The starting design is a nanobody set against the nitrogen regulatory protein P-II from Cyclobacteriaceae, spanning a helix and the neighbouring strands. Structures and outcomes here all come from computer prediction, with nothing measured in the laboratory.

Target: MKFKIIMALVRPTITEKVLDAARKAGATGDVIISARGSGSSKSKSFFGLELQDQTEILMFLVEQHTVESIIEAIQKAGELNEPGMGIAFVLNVEKVAGLESQMEKFKEQARSKYL

Starting nanobody: QVQLVESGGGLVQAGGSLRLSCAASGSIFSIIRLGWYRQAPGKERELVAAIYVGDGSTYYADSVKGRFTISRDNAKNTVYLQMNSLKPEDTAVYYCAARGIRFSQRYWGQGTQVTVSS

Structure prediction before any mutation:
């Protein structure tokens, strides 16, 4: 079973909408990290956001077959095609430890998404 | 295991001010963000202002920037919303909210009514 991390960098006002959409699409867990950039007021956006805006980083560990449906839901809910709304991307997870309590949920979701 | 109790709501004329307070108790050391949401009748609940526990940074919705100020008293575990230059559009139930590092770690107060008459 392969896992991916979906990262979404969004404005705080849209965070709840994005998290709700990701959960409805099958995300079972998340971590929310607060962040803001530093730099001059003339700096260009970073990862689709204004550098000095308060940003929330949403991290989802997902089973590989659920990635497309979850990231599509995140993109739509976050309006990520609009300038300045944020960005989402997917990272490979090379190795995982500490998932034993969550393995049954991941197995169930993999089956329901593709079977 | 986090209780939030709001106070300070009421009726005020347009252009006036109110200060909302929210006292937090219980297992509060897991909380990373405190804030205020509001909900007008028939509308979705919206984030108004937030303060992050770690560095004290703040966020404001565009509709309240320059008029509302969020602040926190760490010694009393209390967060405040100073609302100035109130407009009838600010009429809503205001909810204190606390959030941990996971979406499931969300806590809400009972809400306090703010009514702005013209």

Numbering runs sequentially along each chain rather than by an antibody scheme. The binder's CDR3 lies along the target's D30 to I32 and reaches the helix bearing E16, L19 and D20. CDR1 and CDR2 meet the target's E56, with CDR2 extending to S34, R36 and Q54, while framework residues touch R11, P12 and E16.

The first step, S104G, removes a CDR3 side chain with no steady target contact. Computed binding falls sharply, and the binder has no reliable placement. Contacts do not explain this; glycine may make the loop too flexible.

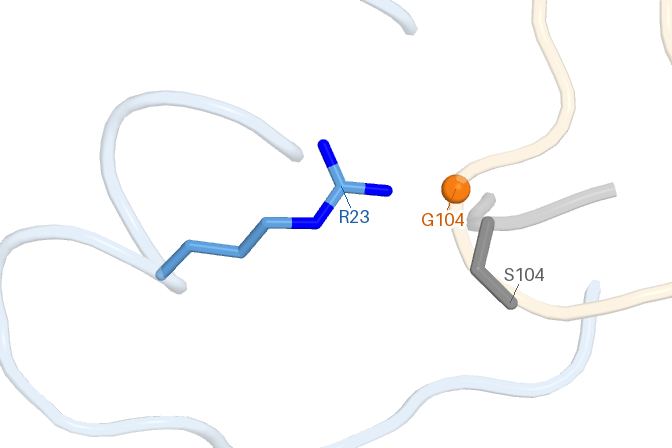
S104G is shown near the target's R23, with the old side chain gray, the new one orange and target residues blue. Here and below, any dashes link polar atoms that lie close in one sampled model; only those that persist from model to model count as bonds in the text.

R99N replaces a CDR3 arginine that rests against the target's I32 and forms a salt bridge with E56. The variant ranks far lower, with no dependable pose. Short, neutral asparagine probably lacks the reach and charge this acidic patch calls for.

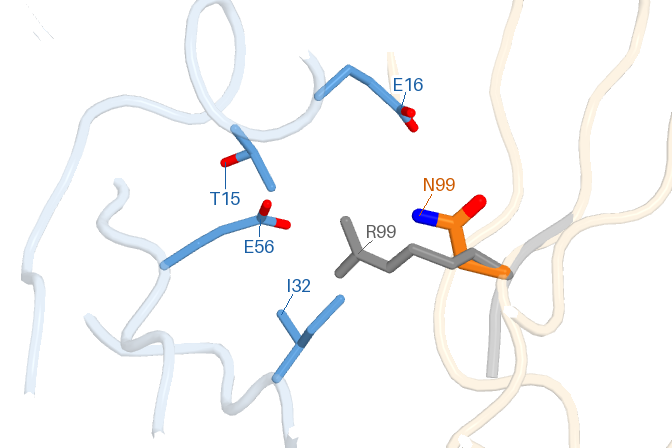
R99N is laid onto the earlier pose beside the target's T15, E16, I32 and E56.

I101Q changes a CDR3 residue whose backbone hydrogen-bonds to the backbone of the target's I32. Computed binding is essentially unchanged, so the starting design stays. Glutamine keeps the bond, as suits a contact made by the main chain.

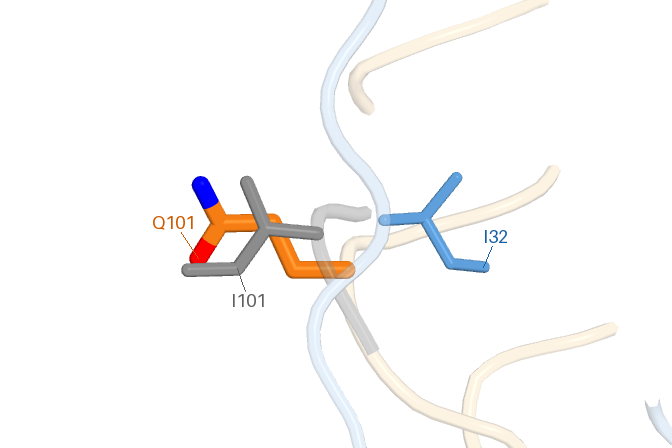
I101Q is shown with the target's I32.

F103G removes a CDR3 ring that lies against the target's E16, L19 and D20, at a position whose backbone bonds to D30. The variant is predicted to bind better and becomes the best design so far. The backbone bond survives, the binder's I101 now touches the target's V31, and its R106 gains a salt bridge with D20. Losing the ring may let the loop settle more favorably.

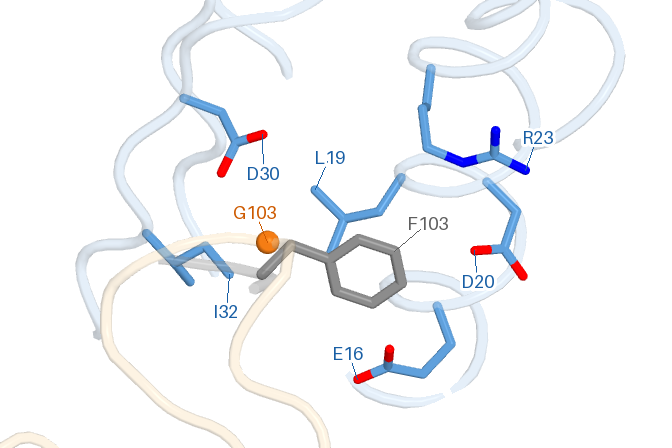
F103G is shown among the target's E16, L19, D20, R23, D30 and I32.

The next step pairs R102F, at a CDR3 arginine that only grazes the target's D30 and I32, with G103S, at the glycine bonded to D30. Computed binding goes down. F102 meets the target's V31, while S103 touches L19 and adds a hydrogen bond to D30 alongside the backbone one. These gains may not repay a lost charge or a crowded loop, but the edits cannot be separated.

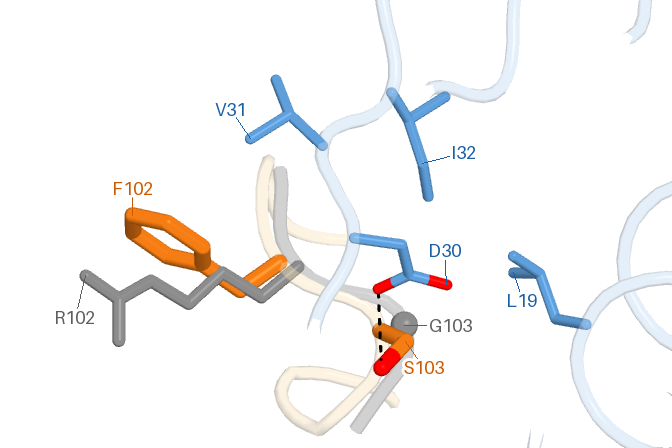
G103S and R102F are shown with the target's L19, D30, V31 and I32.

R33N replaces the CDR1 arginine that now bridges the target's E16 and E56, and S57E replaces a CDR2 serine hydrogen-bonded to Q54. This pair ranks much lower, and its placement is uncertain. Removing a positive charge and adding a negative one plausibly both hurt against an acidic surface.

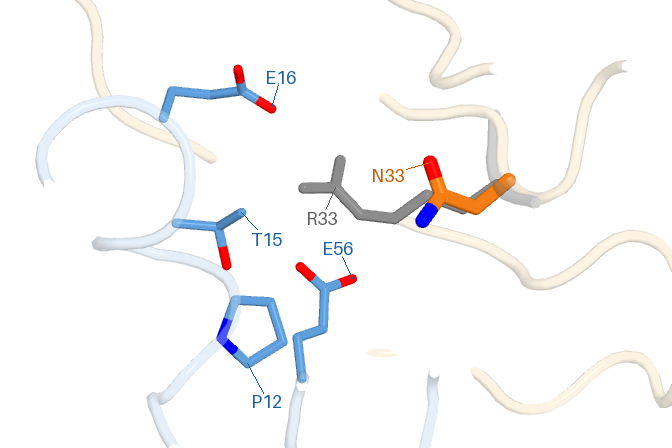
R33N is overlaid on the earlier pose near the target's P12, T15, E16 and E56.

G54I enlarges a CDR2 glycine with no lasting target contact, while G103P alters the glycine bonded to the target's D30. Predicted binding is far worse, without a trustworthy pose. Proline restricts the backbone and has no amide hydrogen to donate, which could break the D30 bond, though the isoleucine may also be responsible.

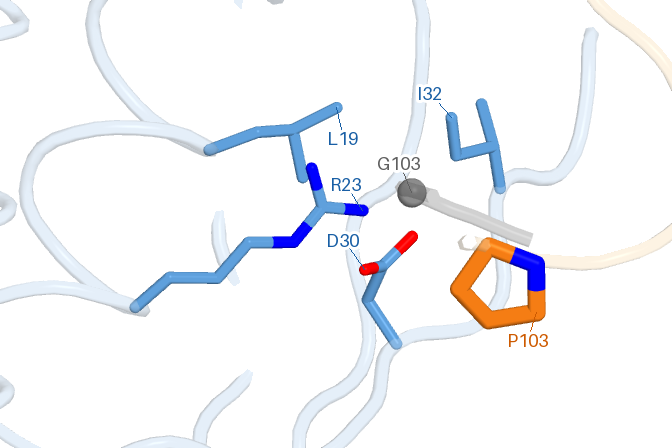
G103P is shown with the target's L19, R23, D30 and I32.

R33K changes the arginine between the target's E16 and E56, and G103T changes the glycine at D30. The design ranks lower. K33 keeps the salt bridge to E56 but not to E16. T103 touches the target's L19 and D30 through I32 and hydrogen-bonds to D30, but the backbone bond is gone, as is the contact between the binder's I101 and the target's V31. Either edit could account for the decline.

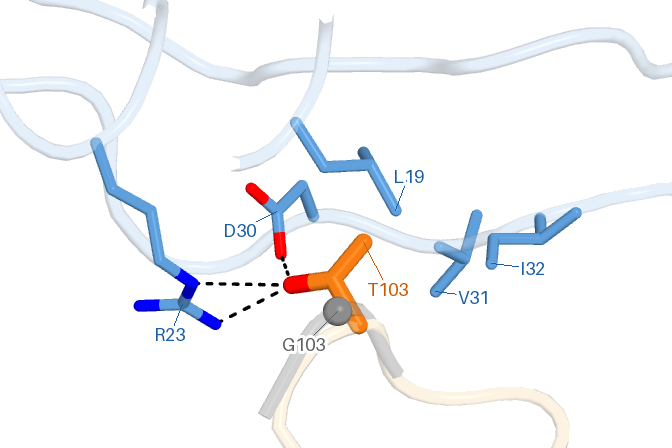
G103T is shown with the target's L19, R23, D30, V31 and I32.

Y52S shortens a CDR2 tyrosine that lies on the target's S34, Q54 and E56 and hydrogen-bonds to E56. With it comes R102M, at the arginine brushing D30 and I32. Computed binding drops steeply, and no clear pose emerges. Serine probably cannot cover the ring's surface or reach E56, although the lost arginine may matter too.

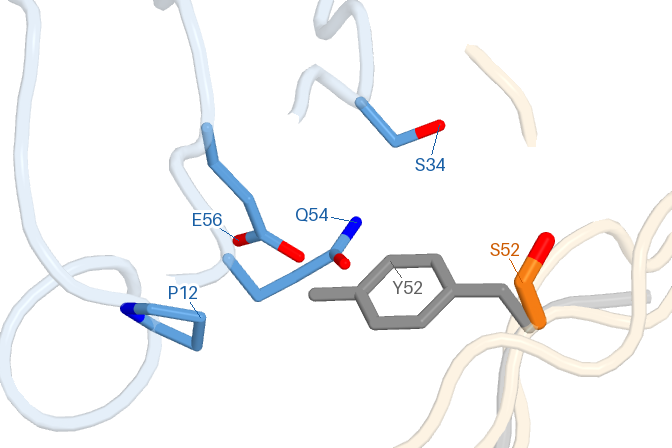
Y52S is placed on the earlier pose with the target's P12, S34, Q54 and E56.

G103F restores the original ring at the position bonded to the target's D30, and Q105S shortens a CDR3 residue with no steady contact. The result ranks far below the best design so far and has no settled pose. Reversing the earlier gain presumably costs something, but the starting design had a defined interface with F103, so Q105S probably contributes, perhaps through loop shape.

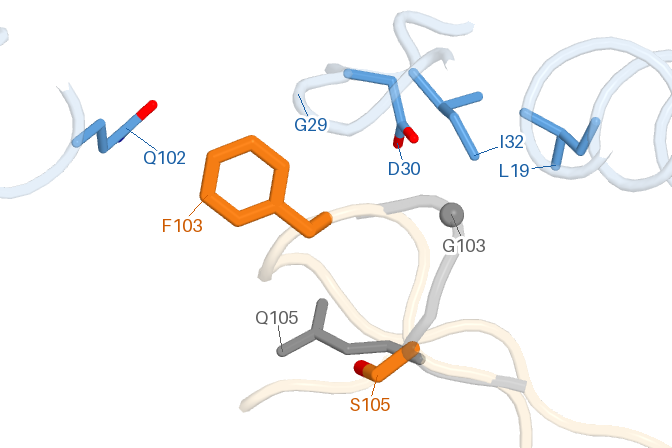
G103F and Q105S are laid onto the earlier pose near the target's L19, G29, D30, I32 and Q102.

I32L alters the binder's CDR1 isoleucine, which touches the target's own I32. The ranking holds about level, and the edit is not kept. Leucine makes no steady contact here, suggesting that this touch contributes little.

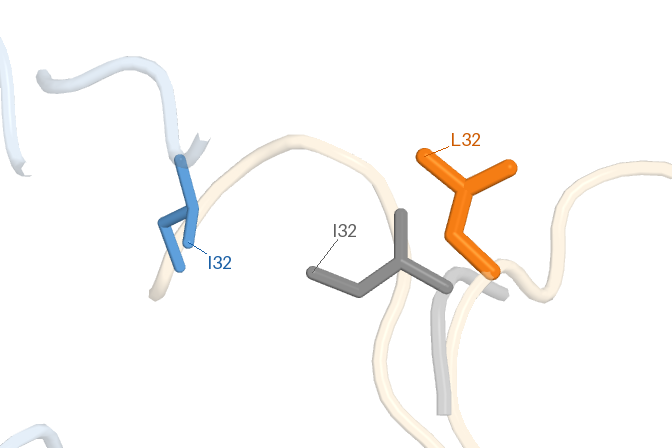
The binder's I32L is shown with the target's I32.

R99H replaces the arginine that now pairs with the target's E16 and rests on I32, while R102V replaces the one grazing D30 and I32. The variant is predicted to bind much worse, with no reliable placement. Histidine is shorter than arginine and mostly uncharged, so the result agrees with R99N, though R102V removes a charge as well.

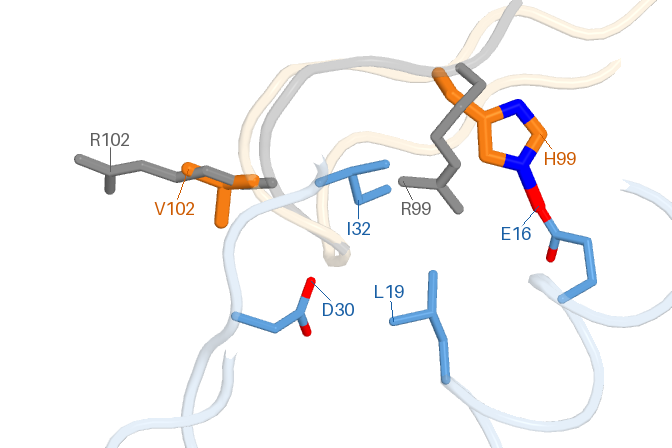
R99H and R102V are shown with the target's E16, L19, D30 and I32.

I28L in CDR1 and G54S in CDR2 both change residues without steady target contacts. Computed binding goes up, and both edits enter the best design so far. Neither new residue makes a steady contact either, so the gain is unexplained; one or both may favor a suitable loop conformation.

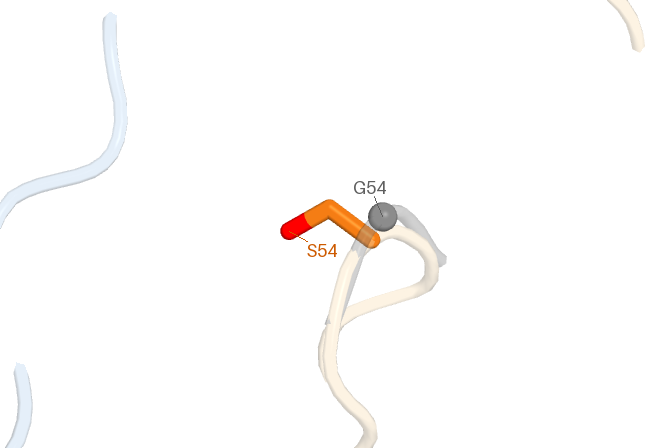
G54S is shown, with no target residue close enough to be drawn.

R33W replaces the arginine bridging the target's E16 and E56, and Y59H replaces a CDR2 tyrosine lying over P12, T13 and Q54. The pair ranks far lower and yields no convincing pose. Tryptophan cannot form salt bridges, and histidine offers a smaller, more polar ring, so both edits are plausible causes.

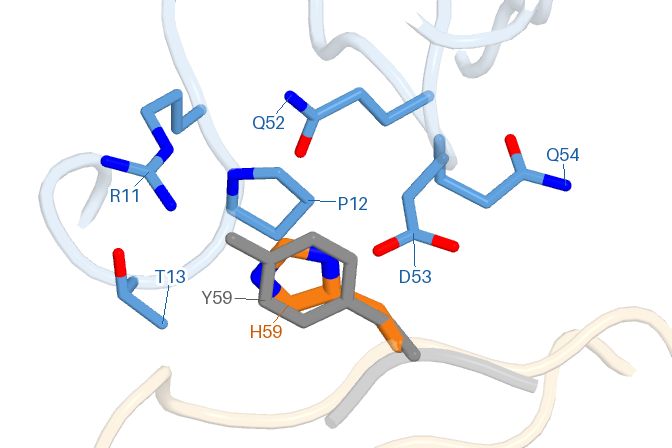
Y59H is shown with the target's R11, P12, T13, Q52, D53 and Q54.

Y52D changes the tyrosine on the target's S34, Q54 and E56, while G100T enlarges a CDR3 glycine that just brushes I32. Computed binding falls a long way, leaving the pose unresolved. Like serine, aspartate gives up the ring, and it may also repel E56; threonine could separately crowd CDR3.

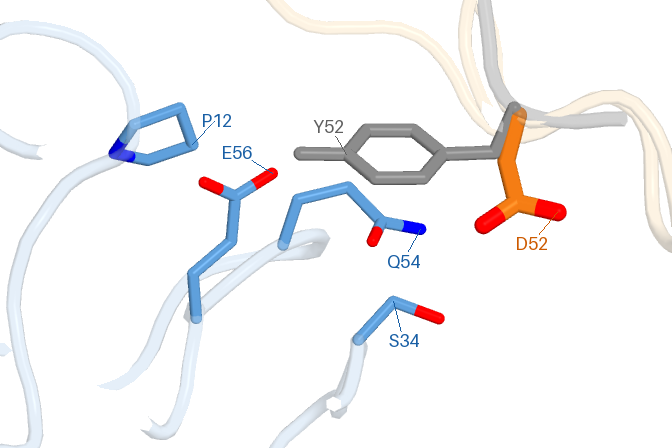
Y52D is overlaid on the earlier pose with the target's P12, S34, Q54 and E56.

I32L returns at the CDR1 residue touching the target's I32, now with I101Y, at the residue that touches V31 and bonds to the backbone of I32. This design ranks higher, and both edits are kept. L32 touches the target's I32, and Y101 preserves the backbone bond without the V31 contact, while the binder's Y52 no longer packs against E56 but still hydrogen-bonds to it. Since I32L alone was neutral in an earlier design, the tyrosine or the combination may be responsible, though the contacts do not show why.

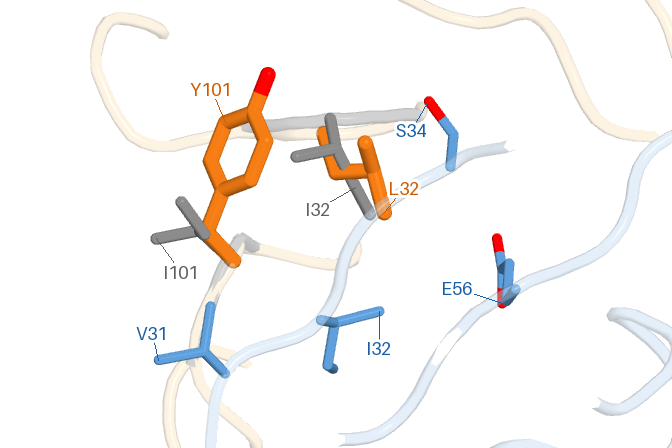
I101Y and I32L are shown with the target's V31, I32, S34 and E56.

The best design overall carries I28L, I32L, G54S, I101Y and F103G. It is predicted to bind far better than the start, and its interface is modelled with confidence.

Final nanobody: QVQLVESGGGLVQAGGSLRLSCAASGSLFSILRLGWYRQAPGKERELVAAIYVSDGSTYYADSVKGRFTISRDNAKNTVYLQMNSLKPEDTAVYYCAARGYRGSQRYWGQGTQVTVSS

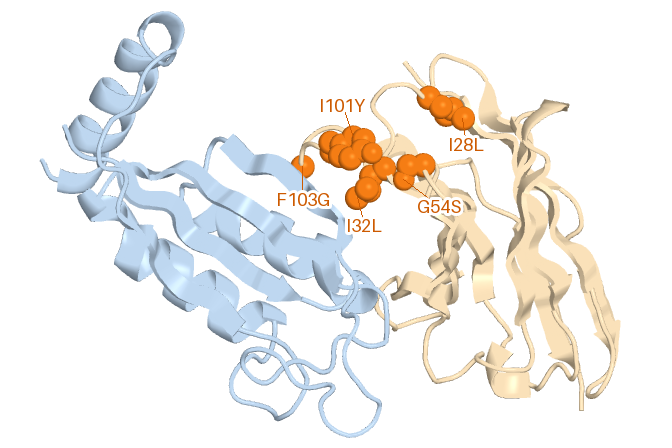
The final complex shows the target in pale blue, the binder in pale orange and the side chains that differ from the start as orange spheres.

The predictions favor a binder that meets the target's E16, D20 and E56 with long, positive side chains: arginines at 33 and 99, joined by R106. They favor tyrosine at binder position 52, over the target's S34 and Q54 and bonded to E56, and at 59, over P12, T13 and Q54, although these were only changed in paired edits. At the margins, the binder's D55 and D62 pair with the target's R36 and R11, a persistent but untested arrangement.

In CDR3, the predictions favor backbone bonds from positions 101 and 103 to the target's I32 and D30. Position 101 accepts varied side chains, whereas 103 does best as glycine. They argue against removing the central arginines, shrinking the tyrosines, adding bulk or proline at 103, and putting glycine at 104, where even a residue without steady target contact matters to computed binding.